PurS from Methanocalculus is a small subunit of phosphoribosylformylglycinamidine synthase, an enzyme of purine biosynthesis. The site of interest spans a helix, a beta strand and a nearby loop, all rich in charged side chains.

Target sequence: MKFDLIITISLKEGMLNPEAGAIQRAIAHLGYTTDQVKTSDQFRITLDAEDKEKAEDIGRDICERLLANPVIHRYDIEVL

Starting nanobody: QVQLVESGGGLVQAGDSLTLSCAASGRTDSIKQMGWFRQHPGKEREFVASIGVSTGSTYYADSVKGRFTISRDDVKNMVYLQMNSLKPEDTAVYYCAAFKRTYSNPTAEDVAYWGQGTQVTVSS

Modelled complex:
Amino acid sequence: MKFDLIITISLKEGMLNPEAGAIQRAIAHLGYTTDQVKTSDQFRITLDAEDKEKAEDIGRDICERLLANPVIHRYDIEVL
Amino acid sequence: QVQLVESGGGLVQAGDSLTLSCAASGRTDSIKQMGWFRQHPGKEREFVASIGVSTGSTYYADSVKGRFTISRDDVKNMVYLQMNSLKPEDTAVYYCAAFKRTYSNPTAEDVAYWGQGTQVTVSS
């Protein structure tokens, strides 16, 4: 049975984000003051699994073994 | 459309144990993770523990690892927080929380539904 996973990879609280800092400075050069910029990567993965629980288990395994560095990243998973 | 009701809070002595319970009701089919946050006087809510609804995967804040255990009764839609070796710094209002996604490191901004909170007071 086919499932779509929406996986979002982002930095844990307190981690430095140089890309977000550069974007915040660029926004300031456009004339806008911002309190915070955050970034994340999102993956939509289509796969076969027995059910949603199994699909989520596969998604978690992909995050922990490939997509996320557990020292600096957090992730979230939605099974559509 | 989801209601969370906490119970089990109270006044205990340092070193004691206490179990908090949270009952979820309403349209709970969208809930993927449940957990607990706490709020010390004058501070923001901080993450304590969470558990995946279908996976049973658990996550803990460093400050409670080894002392607190989260568990779930899937049939009853109940989540429990067993708190052992309580310290005065564990004094806080404890909130049950529910999430529509599975987060590896949940924050208060990720929470979809909050309970009303239950007071835990640990005296010396």

Residues are numbered sequentially along each chain, without an antibody numbering scheme. Every change is made in the binder's complementarity-determining regions (CDRs), and each trial builds on the best design so far. All structures and binding effects here are computational predictions, with no experimental measurements behind them. The starting nanobody cannot be placed on PurS with confidence.

## Trial 1: Y103E

Y103E, in CDR3, underperforms the starting design in silico. It trades an aromatic ring for a negative charge, but neither version has a reliable pose, so contacts cannot explain the result.

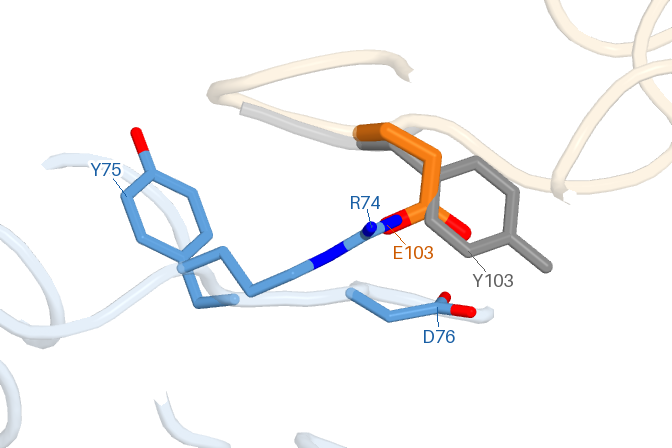
Y103E, with the old side chain in gray, the new one in orange, and target Arg74, Tyr75 and Asp76 in blue. In every panel, a dashed line is a polar contact in that particular model; only those that persist from model to model count as bonds in the text.

## Trial 2: R101Y

R101Y, also in CDR3, is expected to hurt. Replacing the long, positive arginine with tyrosine leaves the binder's placement just as unresolved, and the starting design stays.

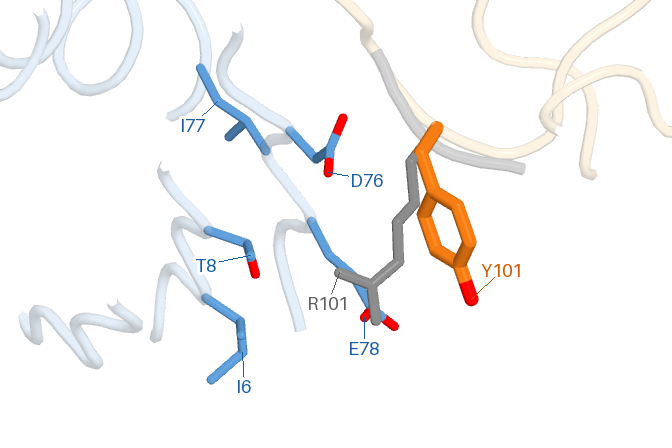
R101Y with target Asp76, Ile77 and Glu78.

## Trial 3: S54E and T107P

Pairing S54E in CDR2 with T107P in CDR3 is expected to reduce affinity. One adds charge and the other restricts the backbone, but with no trustworthy pose, the cause is unclear. Neither is kept.

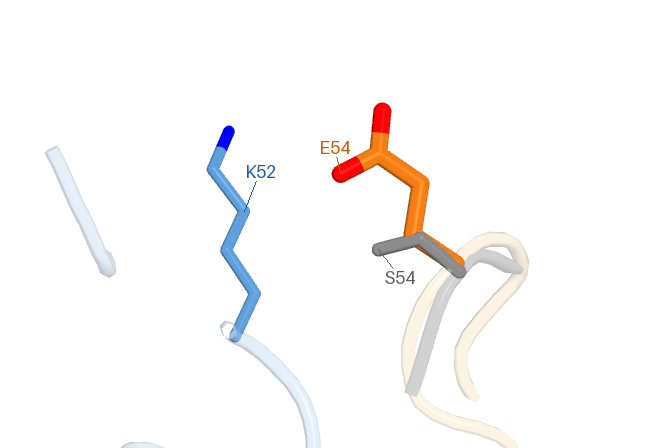
S54E near target Lys52, with the old binder laid onto the new pose.

## Trial 4: R101H and Y103I

R101H and Y103I together outperform the starting design in silico by a wide margin. The binder now has a credible pose, with CDR3 running along the target strand. Its His101 hydrogen bonds to target Asp76 and rests against both Asp76 and Glu78, while its Ile103 also lies against Asp76.

The more compact side chains may let the loop get close enough to pair with the strand's backbone, though neither change can be credited alone. This becomes the best design so far.

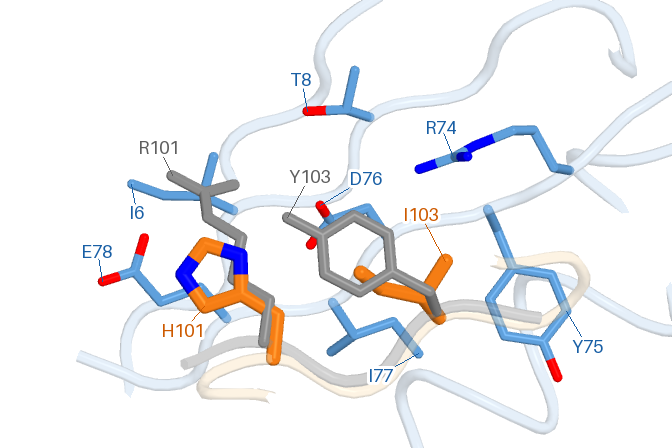
R101H and Y103I beside target residues Arg74 through Glu78.

## Trial 5: S54T

S54T is expected to leave affinity about the same. The binder's Ser54 sits against Glu53 on the target helix, whereas threonine only grazes it. Elsewhere, binder Thr102 gains contact with target Glu56. The extra methyl group seems to offer little, and serine stays.

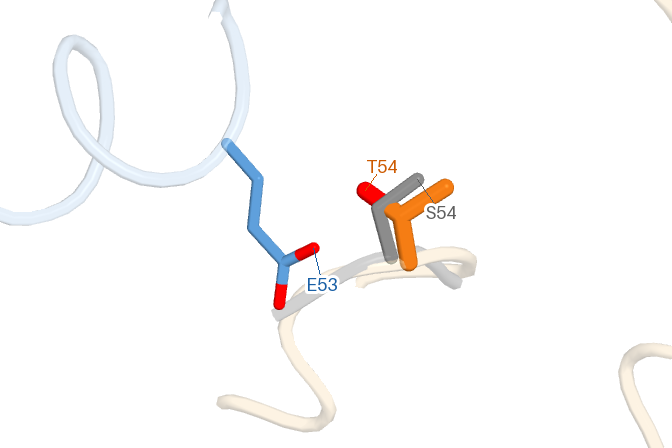
S54T next to target Glu53.

## Trial 6: H101R and N105D

The combination of H101R and N105D is predicted to destabilize the complex. Binder Arg101 still lies against target Asp76 and Glu78, and replaces histidine's hydrogen bond to Asp76 with a salt bridge. Further along CDR3, Asp105 keeps asparagine's contact with target Lys12 but loses its backbone hydrogen bond to target Arg74. Binder Thr55 also parts from target Glu56.

A new salt bridge is no guarantee of a better design, though either change could be responsible. Both are dropped.

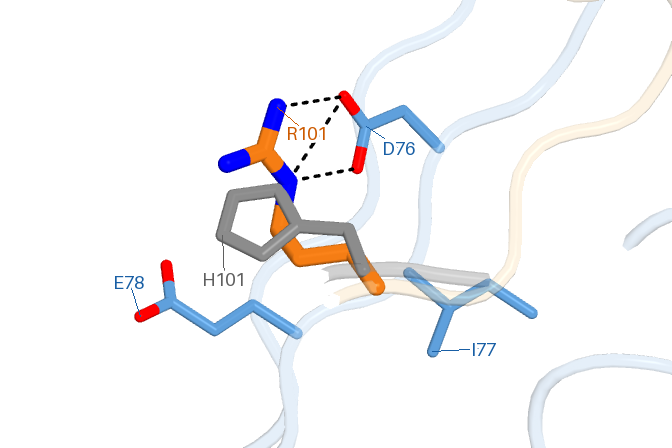
H101R with target Asp76, Ile77 and Glu78.

## Trial 7: S57A and T107A

With S57A and T107A, the binder performs about as well in silico as the best design so far. In CDR2, Ala57 gives up serine's hydrogen bond to target Arg60 but stays against that side chain. Binder position 107 only brushes target Glu13 and Arg74, before and after.

Both hydroxyls look dispensable, although new contacts may compensate: binder Thr102 meets target Glu56 more closely, and binder Glu109 forms a salt bridge with target Lys38. Neither alanine is kept.

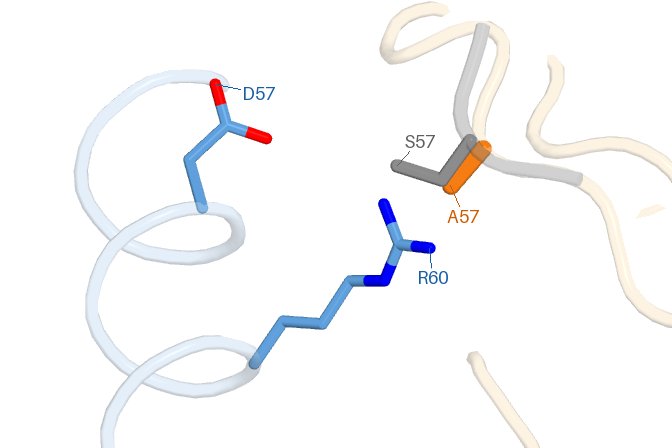
S57A beside target Asp57 and Arg60.

## Trial 8: S104Q

S104Q is expected to reduce affinity sharply. The binder's Ser104, in CDR3, nestles against target Tyr75, pairs with it backbone to backbone, and hydrogen bonds to that backbone through its hydroxyl too. With glutamine, the binder can no longer be placed reliably. The longer side chain probably cannot fit where the chains run so close, and serine stays.

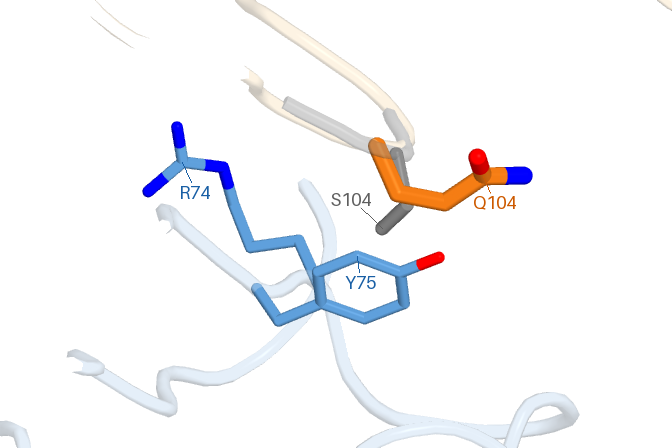
S104Q with target Arg74 and Tyr75.

## Trial 9: T102K and N105W

A design carrying T102K and N105W badly underperforms in silico. Binder Thr102 had linked the target's helix and strand, hydrogen bonding to Glu56 and pairing with the backbone of Ile77, while binder Asn105 had engaged target Lys12 and Arg74. No dependable pose remains. Either bulky replacement might crowd the interface, and both are discarded.

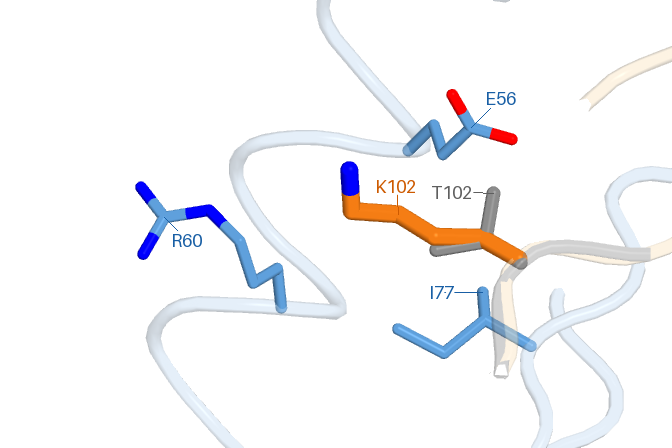
T102K among target Glu56, Arg60 and Ile77.

## Trial 10: Y59H and T102P

Y59H with T102P is expected to hurt. In CDR2, Tyr59 had hydrogen bonded to target Tyr75, whereas the shorter histidine only skims Tyr75 and Glu64. Binder Pro102 keeps the backbone bond to target Ile77 and touches target Glu56, but has no hydroxyl to bond with it.

Binder Thr55 also loses contact with Glu56, and binder Ser57 loses its bond to target Arg60. These losses seem to outweigh a salt bridge from binder Glu109 to target Lys38 and the separation of binder Lys32 from the similarly charged target Lys52. The pair is dropped.

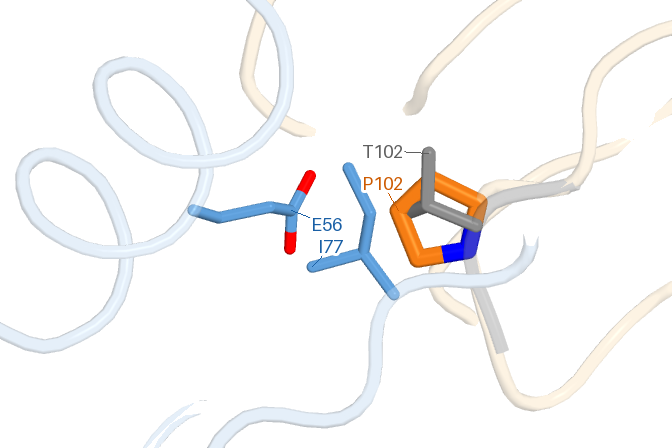
T102P with target Glu56 and Ile77.

## Trial 11: N105D and D110E

Together, the CDR3 changes N105D and D110E are predicted to destabilize the complex. Binder Asp105 retains the backbone bond to target Arg74 but no longer rests on target Lys12. Binder Glu110 behaves as aspartate did, forming a salt bridge with Arg74 while sitting near the negative target Asp76.

N105D also featured in trial 6, which makes it a suspect, but neither trial tests it alone. The best design so far is unchanged.

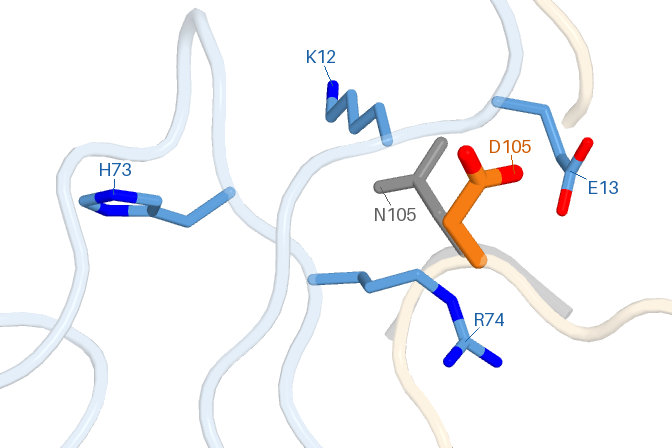
N105D with target Lys12, Glu13, His73 and Arg74.

## Trial 12: S104M and N105D

S104M plus N105D is expected to hurt considerably. Binder Met104 keeps the backbone pairing with target Tyr75 and reaches target Pro70, but cannot make serine's side-chain hydrogen bond. Binder Asp105 preserves asparagine's contacts this time.

In CDR2, Ser57 no longer lies against target Arg60, and Tyr59 loses its bond to Tyr75. Making room for methionine may shift the binder, which would fit the glutamine result. Neither change survives.

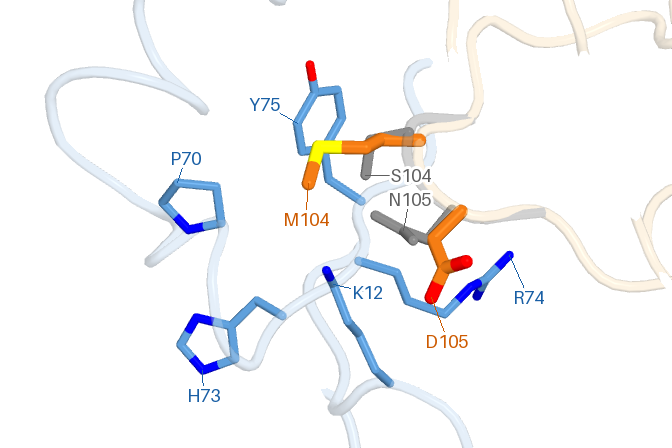
S104M and N105D with target Lys12, Pro70, Arg74 and Tyr75.

## Trial 13: S54V and N105R

S54V combined with N105R underperforms in silico. Binder Val54 meets target Glu53 much as serine did. Binder Arg105 keeps asparagine's contacts, leans on target Arg74 and adds hydrogen bonds to the target backbone at Pro70 and His73. It also brings a positive charge close to target Lys12, which may cost more than the new bonds return. Both changes are set aside.

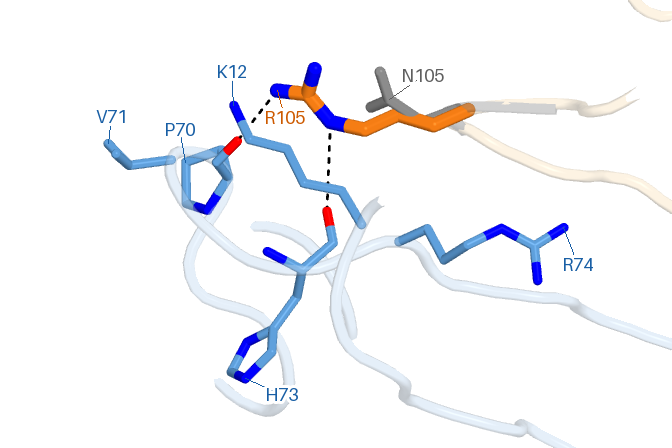
N105R with target Lys12, Pro70, His73 and Arg74.

## Trial 14: S57Y

S57Y is expected to enhance affinity. Binder Tyr57 loses serine's hydrogen bond to target Arg60 but still lies against it. An aromatic ring offers arginine a broad, flat surface, a plausible source of the gain.

The salt bridge from binder Glu109 to target Lys38 appears too, though it also formed in trials that brought no improvement. Tyr57 joins His101 and Ile103 in the best design so far.

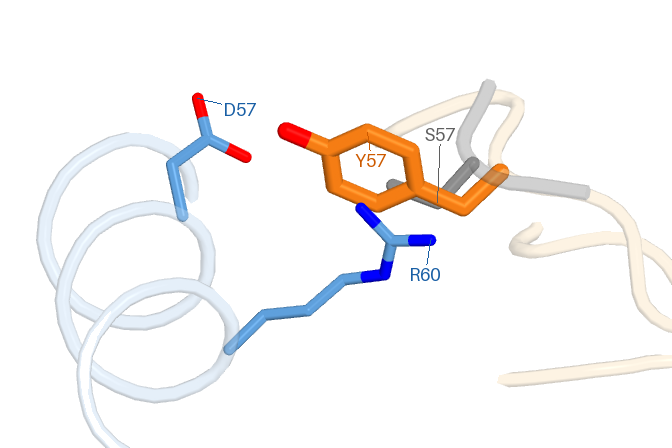
S57Y beside target Asp57 and Arg60.

## Trial 15: Y57Q and P106E

Y57Q and P106E are predicted to destabilize the complex strongly. Binder Tyr57 had rested on target Arg60, and Pro106 in CDR3 had lightly touched target Arg74. Neither replacement holds a lasting contact.

Binder Tyr59 also lets go of target Tyr75, and binder Thr107 of target Glu13, although binder Ser54 settles against target Glu53. Losing the ring, the proline's rigidity or both may loosen the wider interface. The pair is rejected.

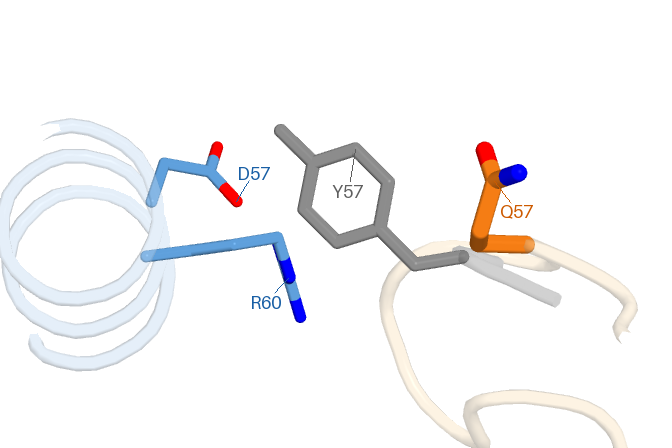
Y57Q with target Asp57 and Arg60.

## Trial 16: Y57K and S104P

Introducing Y57K and S104P is expected to reduce affinity greatly, and the pose becomes uncertain. Lysine would put a positive charge where the binder's tyrosine met target Arg60. Proline lacks both the hydroxyl and the backbone NH that serine can offer target Tyr75. Either could account for the result, and neither is kept.

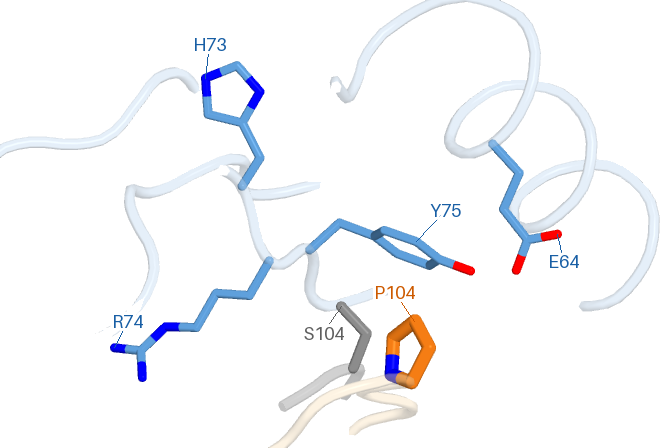
S104P with target Glu64, His73, Arg74 and Tyr75.

## Trial 17: S54G and N105S

With S54G and N105S, the binder outperforms the best design so far in silico. Its Gly54 grazes target Glu53 as serine did, and its Ser105 keeps both the contact with target Lys12 and the backbone bond to target Arg74.

These unchanged contacts do not explain the gain. Smaller residues may let the loops settle more easily, but their separate contributions are unknown. Both are carried forward.

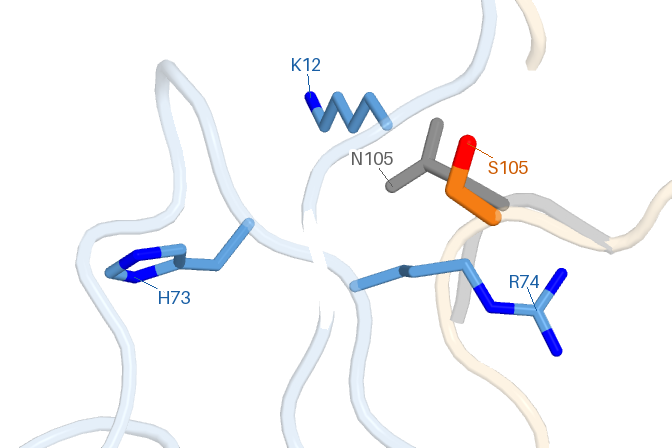
N105S with target Lys12, His73 and Arg74.

## Trial 18: H101R and I103Y

H101R and I103Y, which restore the starting residues, are expected to hurt substantially. Binder Arg101 replaces histidine's hydrogen bond with salt bridges to target Asp76 and Glu78, and binder Tyr103 touches target Arg74 as well as Asp76. Binder Thr102 also gains contact with target Glu56.

However, binder Tyr57 loses a hydrogen bond to target Asp57, while binder Tyr59 and Ser105 no longer sit snugly on target Tyr75 and Lys12, respectively. The larger pair seems to gain local contacts at the expense of the overall fit. His101 and Ile103 stay.

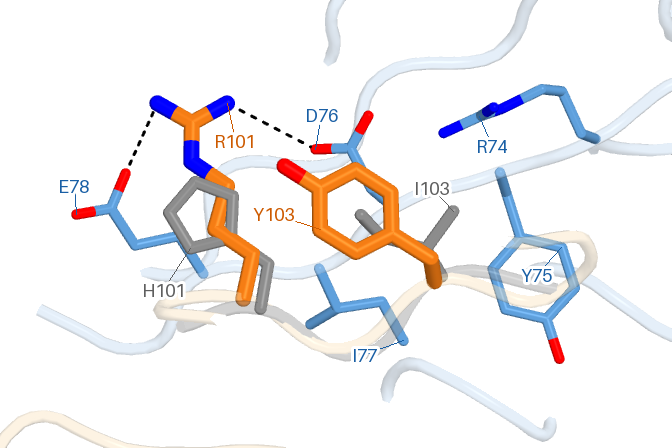
H101R and I103Y beside target residues Arg74 through Glu78.

## Trial 19: Y59E and T102D

Y59E together with T102D is predicted to destabilize the complex. Binder Tyr59 had hydrogen bonded to target Arg60 and Tyr75, while glutamate finds no stable partner. Binder Asp102 keeps the backbone pairing with target Ile77 but swaps the hydrogen bond to target Glu56 for a salt bridge with Arg60.

Binder Tyr57 switches its hydrogen bond from target Asp57 to Glu64, and binder Thr55 leaves Glu56. The lost ring or the added negative charge near an acidic helix could be responsible. Neither change is kept.

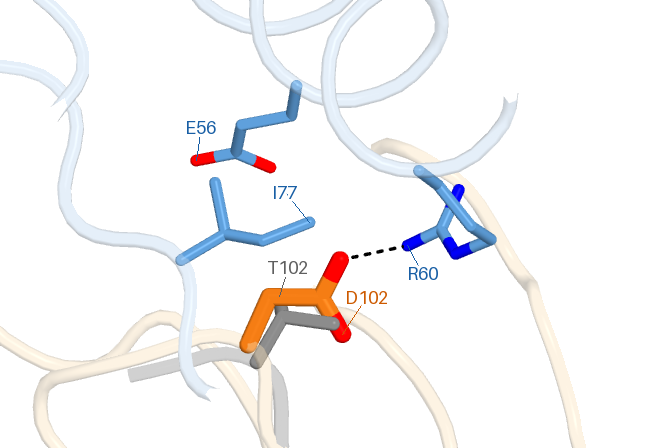
T102D among target Glu56, Arg60 and Ile77.

## What PurS wants from a binder

The best design overall comes from trial 17. It carries S54G, S57Y, R101H, Y103I and N105S, far outperforms the start in silico, and has a confidently predicted interface.

Final sequence: QVQLVESGGGLVQAGDSLTLSCAASGRTDSIKQMGWFRQHPGKEREFVASIGVGTGYTYYADSVKGRFTISRDDVKNMVYLQMNSLKPEDTAVYYCAAFKHTISSPTAEDVAYWGQGTQVTVSS

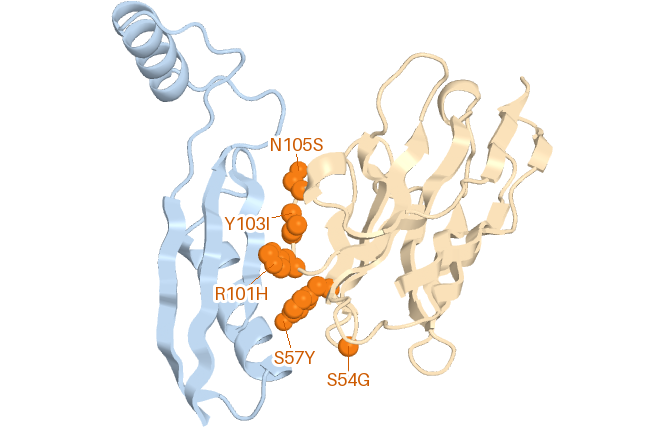
The whole final complex, with the target in pale blue, the binder in pale orange, and side chains that differ from the start as orange spheres.

The predictions favor a CDR3 that lies closely along the target strand, with binder Thr102 and Ser104 pairing with the backbones of target Ile77 and Tyr75. Small hydroxyl side chains suit both positions. Around them, the preferred binder residues are histidine at 101 together with isoleucine at 103, both against target Asp76, and a small, neutral serine at 105 beside target Lys12. Binder Asp110 adds a salt bridge to target Arg74.

In CDR2, the predictions favor tyrosines: one at 57 against target Asp57 and Arg60, and one at 59 reaching target Arg60 and Tyr75. Binder position 54 makes little contact, and the best design manages without a side chain there.

The clearest things to avoid are a long side chain at binder position 104 and the arginine and tyrosine pair at 101 and 103. Designs with charge or bulk at 102 or 105, or proline at 102 or 104, also fare worse, although those changes always came with others. Despite the site's many charges, the predictions favor close backbone fit and well-placed neutral side chains over extra salt bridges.